Designing a minibinder against kinesin light chain

The target is a kinesin light chain from Rotaria, possibly a single domain of it: MLKLGEFHQAEDIFGTQLNFENEKTWCSQAHLNHQLGYVYSHKGDYTTALSHYKKALEMEQNYVAEDDSSLATTYKNIAGVHHSMGKYSSALSFYRKALHADHPLLDTTYNNLGSVHSSMGDYVAALDFYKTTFTMREKSLLPNHPDFGTINNNIGTAYSSLGDDRTALSYY

The starting design is a helical minibinder of 78 residues: SPKSLEEYVEEVSKAGKSDDPKERRSIAYLVLELVNVIDKLIEDGKITPELVEKLLKEYKDSPEVRAFLTLVDLFLQQ

Computed backbone of the complex, before any changes:
Amino acid sequence: MLKLGEFHQAEDIFGTQLNFENEKTWCSQAHLNHQLGYVYSHKGDYTTALSHYKKALEMEQNYVAEDDSSLATTYKNIAGVHHSMGKYSSALSFYRKALHADHPLLDTTYNNLGSVHSSMGDYVAALDFYKTTFTMREKSLLPNHPDFGTINNNIGTAYSSLGDDRTALSYY
Amino acid sequence: SPKSLEEYVEEVSKAGKSDDPKERRSIAYLVLELVNVIDKLIEDGKITPELVEKLLKEYKDSPEVRAFLTLVDLFLQQ
Repeated sequence: MLKLGEFHQAEDIFGTQLNFENEKTWCSQAHLNHQLGYVYSHKGDYTTALSHYKKALEMEQNYVAEDDSSLATTYKNIAGVHHSMGKYSSALSFYRKALHADHPLLDTTYNNLGSVHSSMGDYVAALDFYKTTFTMREKSLLPNHPDFGTINNNIGTAYSSLGDDRTALSYY
Repeated sequence: SPKSLEEYVEEVSKAGKSDDPKERRSIAYLVLELVNVIDKLIEDGKITPELVEKLLKEYKDSPEVRAFLTLVDLFLQQ
């Protein structure tokens, strides 16, 4: 995980590279804008992050099919920024668009849908998405993979938020 | 011919209850398959809010089906 100072260094590097890539290819520009969106999102500058992600999305839409995995990744990242801004309806809309782009991150998108519903206070829906994420991951990961710990923690948090602390403890 | 929403939901329910890990992972493939045809099924009137509500009642004990149908609702709201 990058610290704040590391994000400023990354911002300078990618910004300089983006200027060079403006003279080369649209695909390179889309990639650099995507990276800048990621950097600004982690700095908490959500407006700037969205600006870069939307530029990347426009470029990708001109060069790839609607079901391309790069679009799914970009839609997922845009949804994450909206979630961080408390714009839950927008976050859900972009996660829906990520699902239209066929890609192998479906279990991650389900987990993120659970997190948006949790932030909205809909802990039943959150729990449903988290349990389905667990079902999708159950044999695709090695024992002790961090994603098992993460999804179990999410399930426990949902149960605790519903007031079922006994069940929550069984997932921690 | 394409599967109906009812058929998708039944397969998701069976997959969620299965002890076979391969069957449980099929939920991801069922979701991906539905997403590819869901806009047409909605346009043709084969997926409606009333059908989703009916299926939620029928499969109320399956968190996998409830998540699946919550997802379908997102597409209905577009």

The site on the target is mostly helical. Leu92, Leu99, Leu106, Tyr110 and Phe129 offer a hydrophobic surface, accompanied by polar and charged residues such as Arg96, His100, Asp128 and Glu138. The binder lays its second and fourth helices across this site.

All structures and outcomes here come from computation, and none from measurement. Each step alters the parent sequence, meaning the best design so far, and is compared with it.

Step 1 puts leucine in place of Phe68, a residue of the binder's fourth helix that only grazes the target's Tyr110. Predicted binding is greatly improved, and this variant becomes the parent sequence. Leucine touches Tyr110 just as lightly, but on the binder's second helix Arg25 now rests against the target's Glu138 and hydrogen bonds to its backbone. The benefit therefore seems indirect: a smaller, nonaromatic side chain may let the helices settle better on the site.

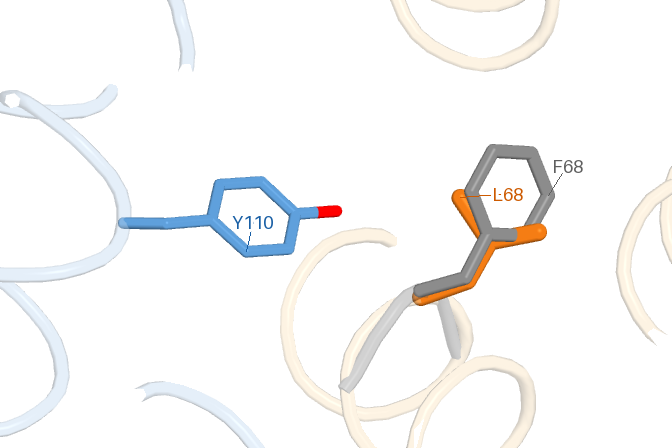
Leucine (orange) in place of the binder's Phe68 (gray), with the target's Tyr110 (blue). Only one of the repeated predictions is pictured each time, with dashes for its possible hydrogen bonds; the description keeps to bonds found in a majority of the models.

Step 2 tries tyrosine in place of Leu74, which lies against the target's Leu92. Predicted affinity decreases sharply, and Leu74 stays. The variant has no reliably predicted bound arrangement, so its contacts are unknown. A plausible reading is that a long, rigid ring tipped with a hydroxyl fits poorly where one leucine met another.

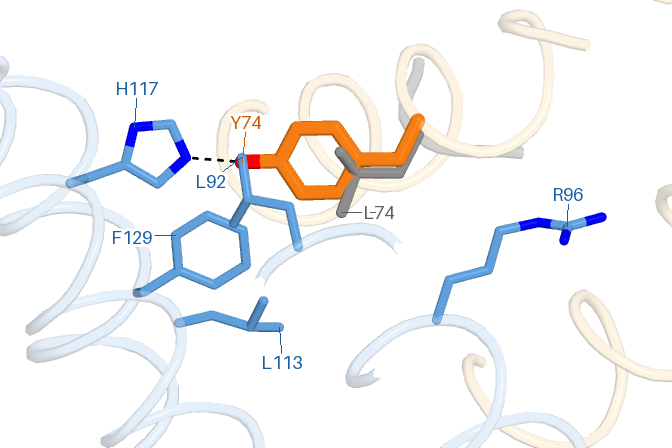
Tyrosine in place of the binder's Leu74, with the target's Leu92, Arg96, Leu113, His117 and Phe129.

Step 3 places tyrosine in place of Leu68, which brushes the target's Tyr110. The variant comes out far behind in the prediction and is dropped. It cannot be placed on the target with confidence. Since tyrosine restores the ring of the original phenylalanine, the result supports the idea that aromatic bulk is unwelcome here.

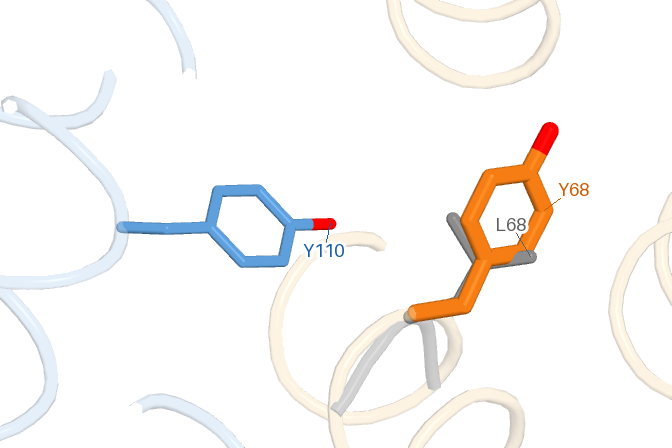
Tyrosine in place of the binder's Leu68, beside the target's Tyr110.

Step 4 combines asparagine in place of Arg24 with alanine in place of Arg66. In the parent sequence, Arg24 forms a salt bridge with the target's Glu138, while Arg66 leans on the target's Asp128 and pairs with its charge. The combination is predicted to be very damaging, so both arginines remain. No dependable complex emerges. Neither replacement carries a positive charge, which makes the loss of the salt bridges a likely cause, although we cannot tell which matters more.

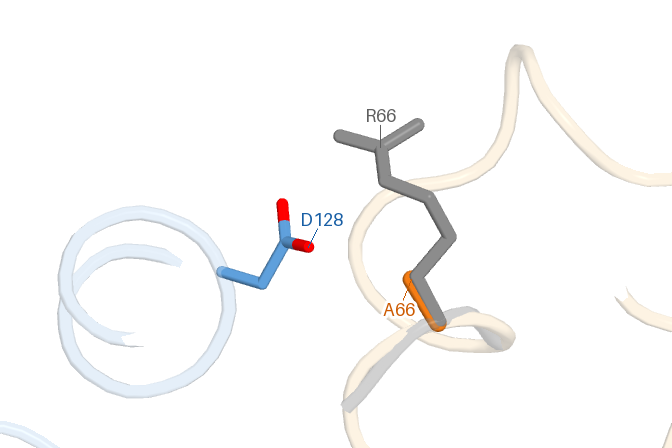
Alanine in place of the binder's Arg66, laid onto the parent's pose, with the target's Asp128.

Step 5 introduces methionine in place of Val31, which sits on the target's Leu106 and Tyr110. Predicted binding is much reduced, and valine is kept. The binder's position becomes uncertain. Both side chains are hydrophobic, so shape is the likelier problem: a space suited to short, branched valine may not hold the longer methionine.

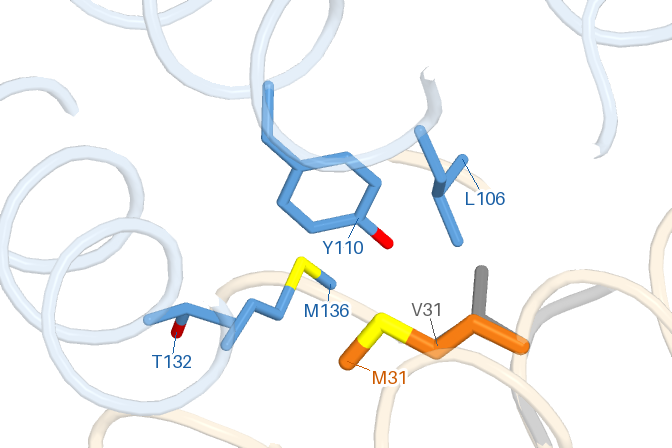
Methionine in place of the binder's Val31, with the target's Leu106, Tyr110, Thr132 and Met136.

Step 6 puts threonine in place of Asn36, a second-helix residue with no consistent target contact. Predicted affinity decreases steeply, leaving the parent sequence as it is. There is no trustworthy bound structure, and the parent's contacts do not explain the loss. Threonine's branching near the backbone tends to disfavor helices, which may contribute.

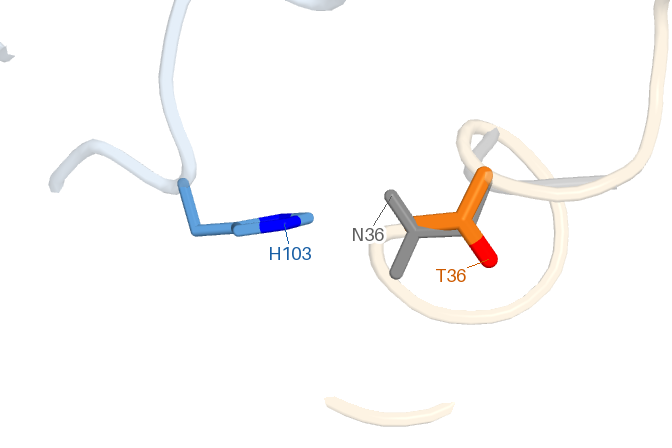
Threonine in place of the binder's Asn36, laid onto the parent's pose, with the target's His103.

Step 7 tries glutamate in place of Gln77, near the end of the fourth helix and without a lasting partner on the target. This variant comes out well behind in the prediction and is set aside. Glu77 finds no steady partner either. Elsewhere, the binder's Arg24 gains contact with the target's Thr135, while its Arg25 loses the hydrogen bond to the backbone of the target's Glu138. The added negative charge may matter, but these distant shifts do not clearly account for so large a loss.

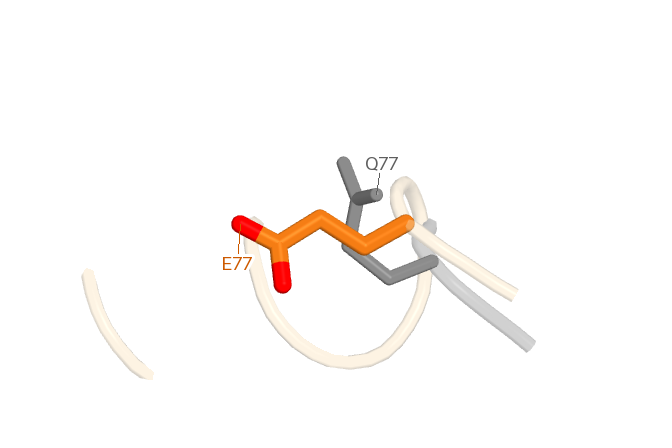
Glutamate in place of the binder's Gln77, with no target residue close enough to draw.

Step 8 uses tryptophan in place of Leu68, the binder's light contact with the target's Tyr110. Predicted binding is strongly reduced, and leucine stays. Despite its size, tryptophan still only skims Tyr110. The binder's Pro21 now meets the target's Lys139, but Arg25 loses both its packing and its hydrogen bond with the target's Glu138, and the binder's Asp39 loses its hydrogen bond to the target's His100. Phenylalanine, tyrosine and tryptophan all trail leucine, suggesting that a ring here disturbs how the second helix sits.

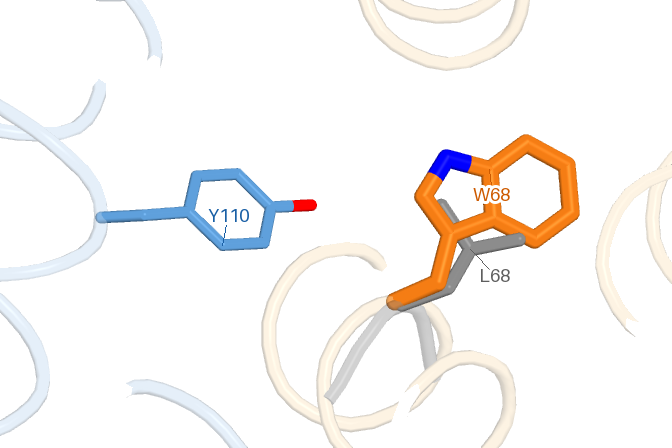
Tryptophan in place of the binder's Leu68, beside the target's Tyr110.

Step 9 puts leucine in place of Asn36, which has no regular contact with the target. The substitution is predicted to be severely damaging and is not carried forward. No convincing binding mode is found. Leucine favors helices, so helix preference cannot explain both this result and the one for threonine. Perhaps the position needs a more strongly polar side chain than either.

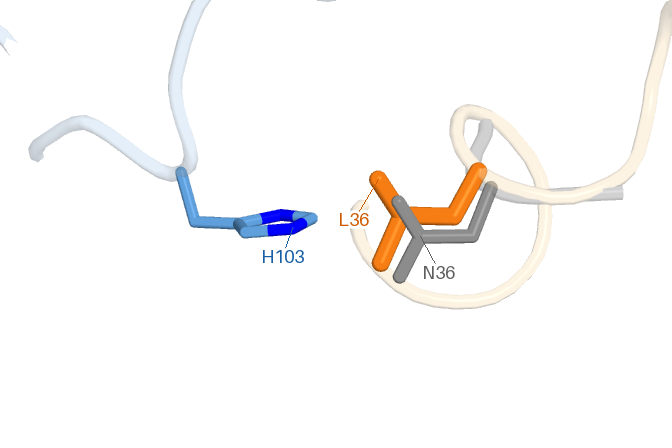
Leucine in place of the binder's Asn36, laid onto the parent's pose, with the target's His103.

Step 10 pairs asparagine in place of Leu74 with tyrosine in place of Phe75. Leu74 touches the target's Leu92, and Phe75 nestles against the target's Arg96, Leu99 and His100. Predicted affinity decreases greatly, and neither substitution is kept. The bound geometry is unresolved. Both changes add polar groups to a nonpolar patch, and burying these without hydrogen-bond partners could be costly. Either or both may be responsible.

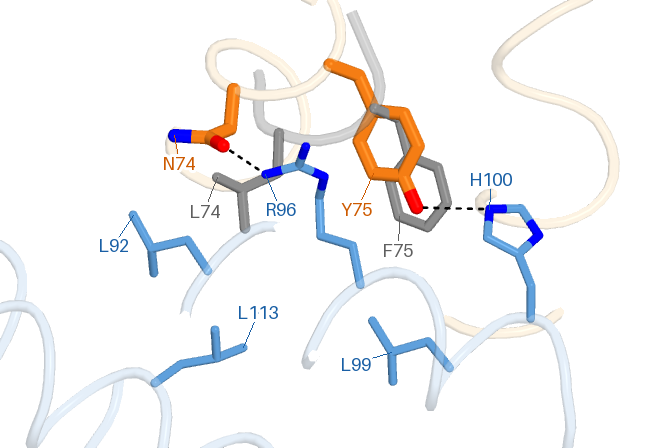
Asparagine and tyrosine in place of the binder's Leu74 and Phe75, with the target's Leu92, Arg96, Leu99, His100 and Leu113.

Step 11 brings leucine in place of Glu64 and leucine in place of Phe75. On the target, the glutamate rests on Thr132, and the ring on Arg96, Leu99 and His100. The pair comes out far behind in the prediction and is discarded. Its placement is too uncertain for contacts to be read. Leucine may cover less surface than the ring did, or may suit the polar threonine less well than glutamate.

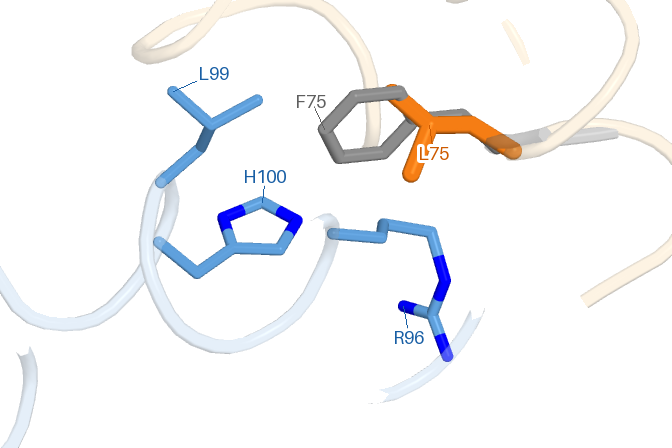
Leucine in place of the binder's Phe75, laid onto the parent's pose, with the target's Arg96, Leu99 and His100.

Step 12 combines asparagine in place of Pro63 with tyrosine in place of Phe75. The proline lies against the target's Asp128 and Lys131, and the phenylalanine against its Arg96, Leu99 and His100. Predicted binding is heavily reduced, so the parent sequence stands. Again there is no reliable complex. These losses suggest that Phe75 matters, but each came with another substitution, and here losing the compact, rigid proline could be enough.

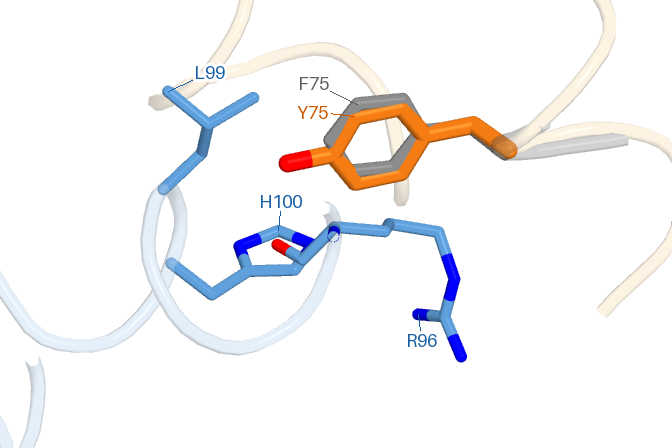
Tyrosine in place of the binder's Phe75, laid onto the parent's pose, with the target's Arg96, Leu99 and His100.

Step 13 puts lysine in place of Asn36 and, on the third helix, glutamate in place of Lys57. Neither old residue holds a steady contact with the target. Predicted binding is improved, and both substitutions enter the parent sequence. Lys36 forms a salt bridge with Asp102 in a target loop, while Glu57 has no consistent partner. The binder's Arg24 also gains contact with the target's Thr135, and its Arg25 loses the hydrogen bond to the target's Glu138 backbone. The new charge pair, which neither threonine nor leucine could make, is a plausible explanation, but its effect is not separated from that of Glu57.

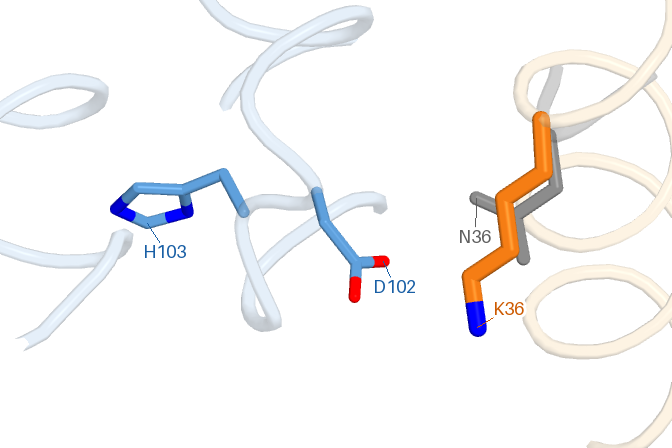
Lysine in place of the binder's Asn36, with the target's Asp102 and His103.

Step 14 tries arginine in place of Ala28, a second-helix residue touching the target's Leu106. Predicted affinity increases, and the variant becomes the parent sequence. Arg28 forms a salt bridge with the target's Asp107 and lies along its Met136. The binder's Arg25 also reaches Met136 and recovers its hydrogen bond to the Glu138 backbone, while Arg24 leaves the target's Thr135. Arginine probably suits this spot because its hydrocarbon stem can meet a nonpolar neighbor while its charged tip reaches an acid.

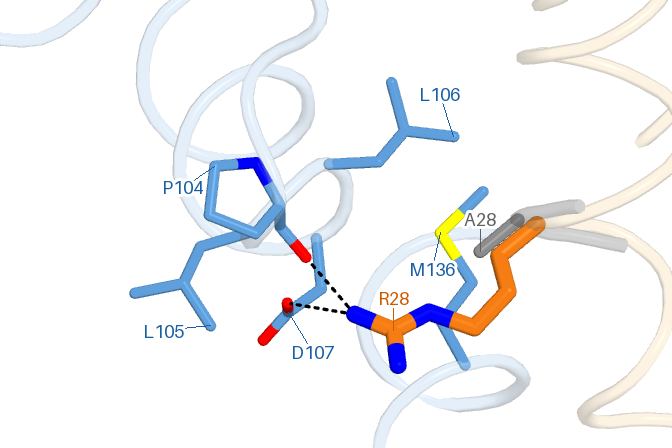
Arginine in place of the binder's Ala28, with the target's Pro104, Leu105, Leu106, Asp107 and Met136.

Step 15 combines leucine in place of Ile27 with phenylalanine in place of Ala67. Ile27 makes only glancing contact with the target's Thr132, Thr135 and Met136, and Ala67 sits against the target's Asp128 and Phe129. The combination is predicted to be highly damaging, and neither change is kept. Leu27 touches the same residues just as faintly. Phe67 keeps alanine's partners and adds the target's Tyr110, Thr132 and Met136, and the binder's Leu74 reaches the target's Leu113. However, the binder's Arg25 loses its hold on Met136 and Glu138. The ring may wedge the surfaces apart, though Leu27 could share the blame. Extra local contact need not improve the interface as a whole.

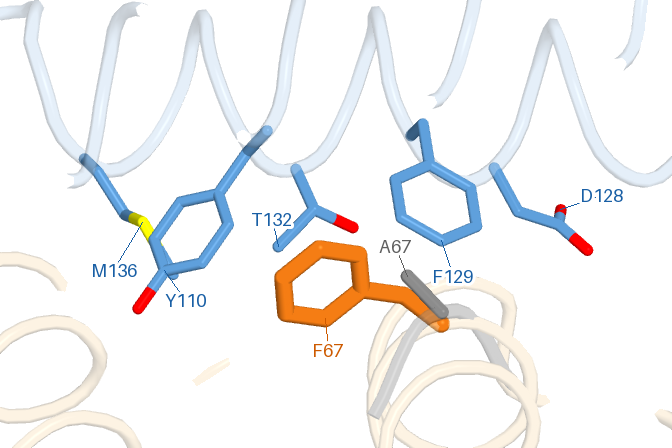
Phenylalanine in place of the binder's Ala67, with the target's Tyr110, Asp128, Phe129, Thr132 and Met136.

The best design overall comes from step 14 and carries Arg28, Lys36, Glu57 and Leu68. It comes out far ahead of the start in the prediction, with a confidently modelled interface.

Its sequence is: SPKSLEEYVEEVSKAGKSDDPKERRSIRYLVLELVKVIDKLIEDGKITPELVEKLLEEYKDSPEVRALLTLVDLFLQQ

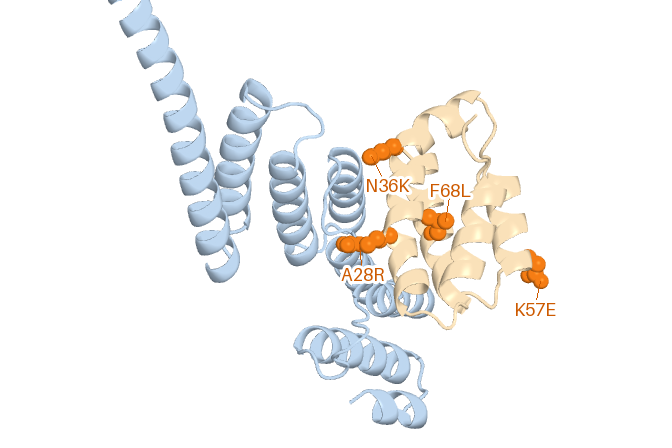
The final complex, with the target pale blue, the binder pale orange and the side chains that differ from the start as orange spheres.

Against this target, the predictions favor a closely fitted hydrophobic center. On the binder's second helix, Val31, Leu32 and Val35 cover the target's Leu99, Leu106 and Tyr110. On the fourth, Ala67 and Thr70 meet the target's Phe129, while Leu71, Leu74 and Phe75 extend across its Tyr110, Leu99, Leu92, Arg96 and His100. Binder position 68 does best with leucine, even though it hardly contacts the target.

Around that center, the predictions favor long, positive side chains facing the target's acids: Arg24 and Arg25 at Glu138, Arg28 at Asp107, and Arg66 at Asp128. Lys36 may help near the target's Asp102, although that salt bridge is not among the final model's steady contacts. The binder's Asp39 and Gln78 add hydrogen bonds to the target's His100 and Arg96, respectively.

In the binder, the predictions argue against aromatic rings at 68, tyrosine at 74, methionine at 31, threonine or leucine at 36, and glutamate at 77. With less certainty, because the evidence comes from paired substitutions, they also favor keeping Arg24, Arg66 and Phe75, and leaving position 67 small.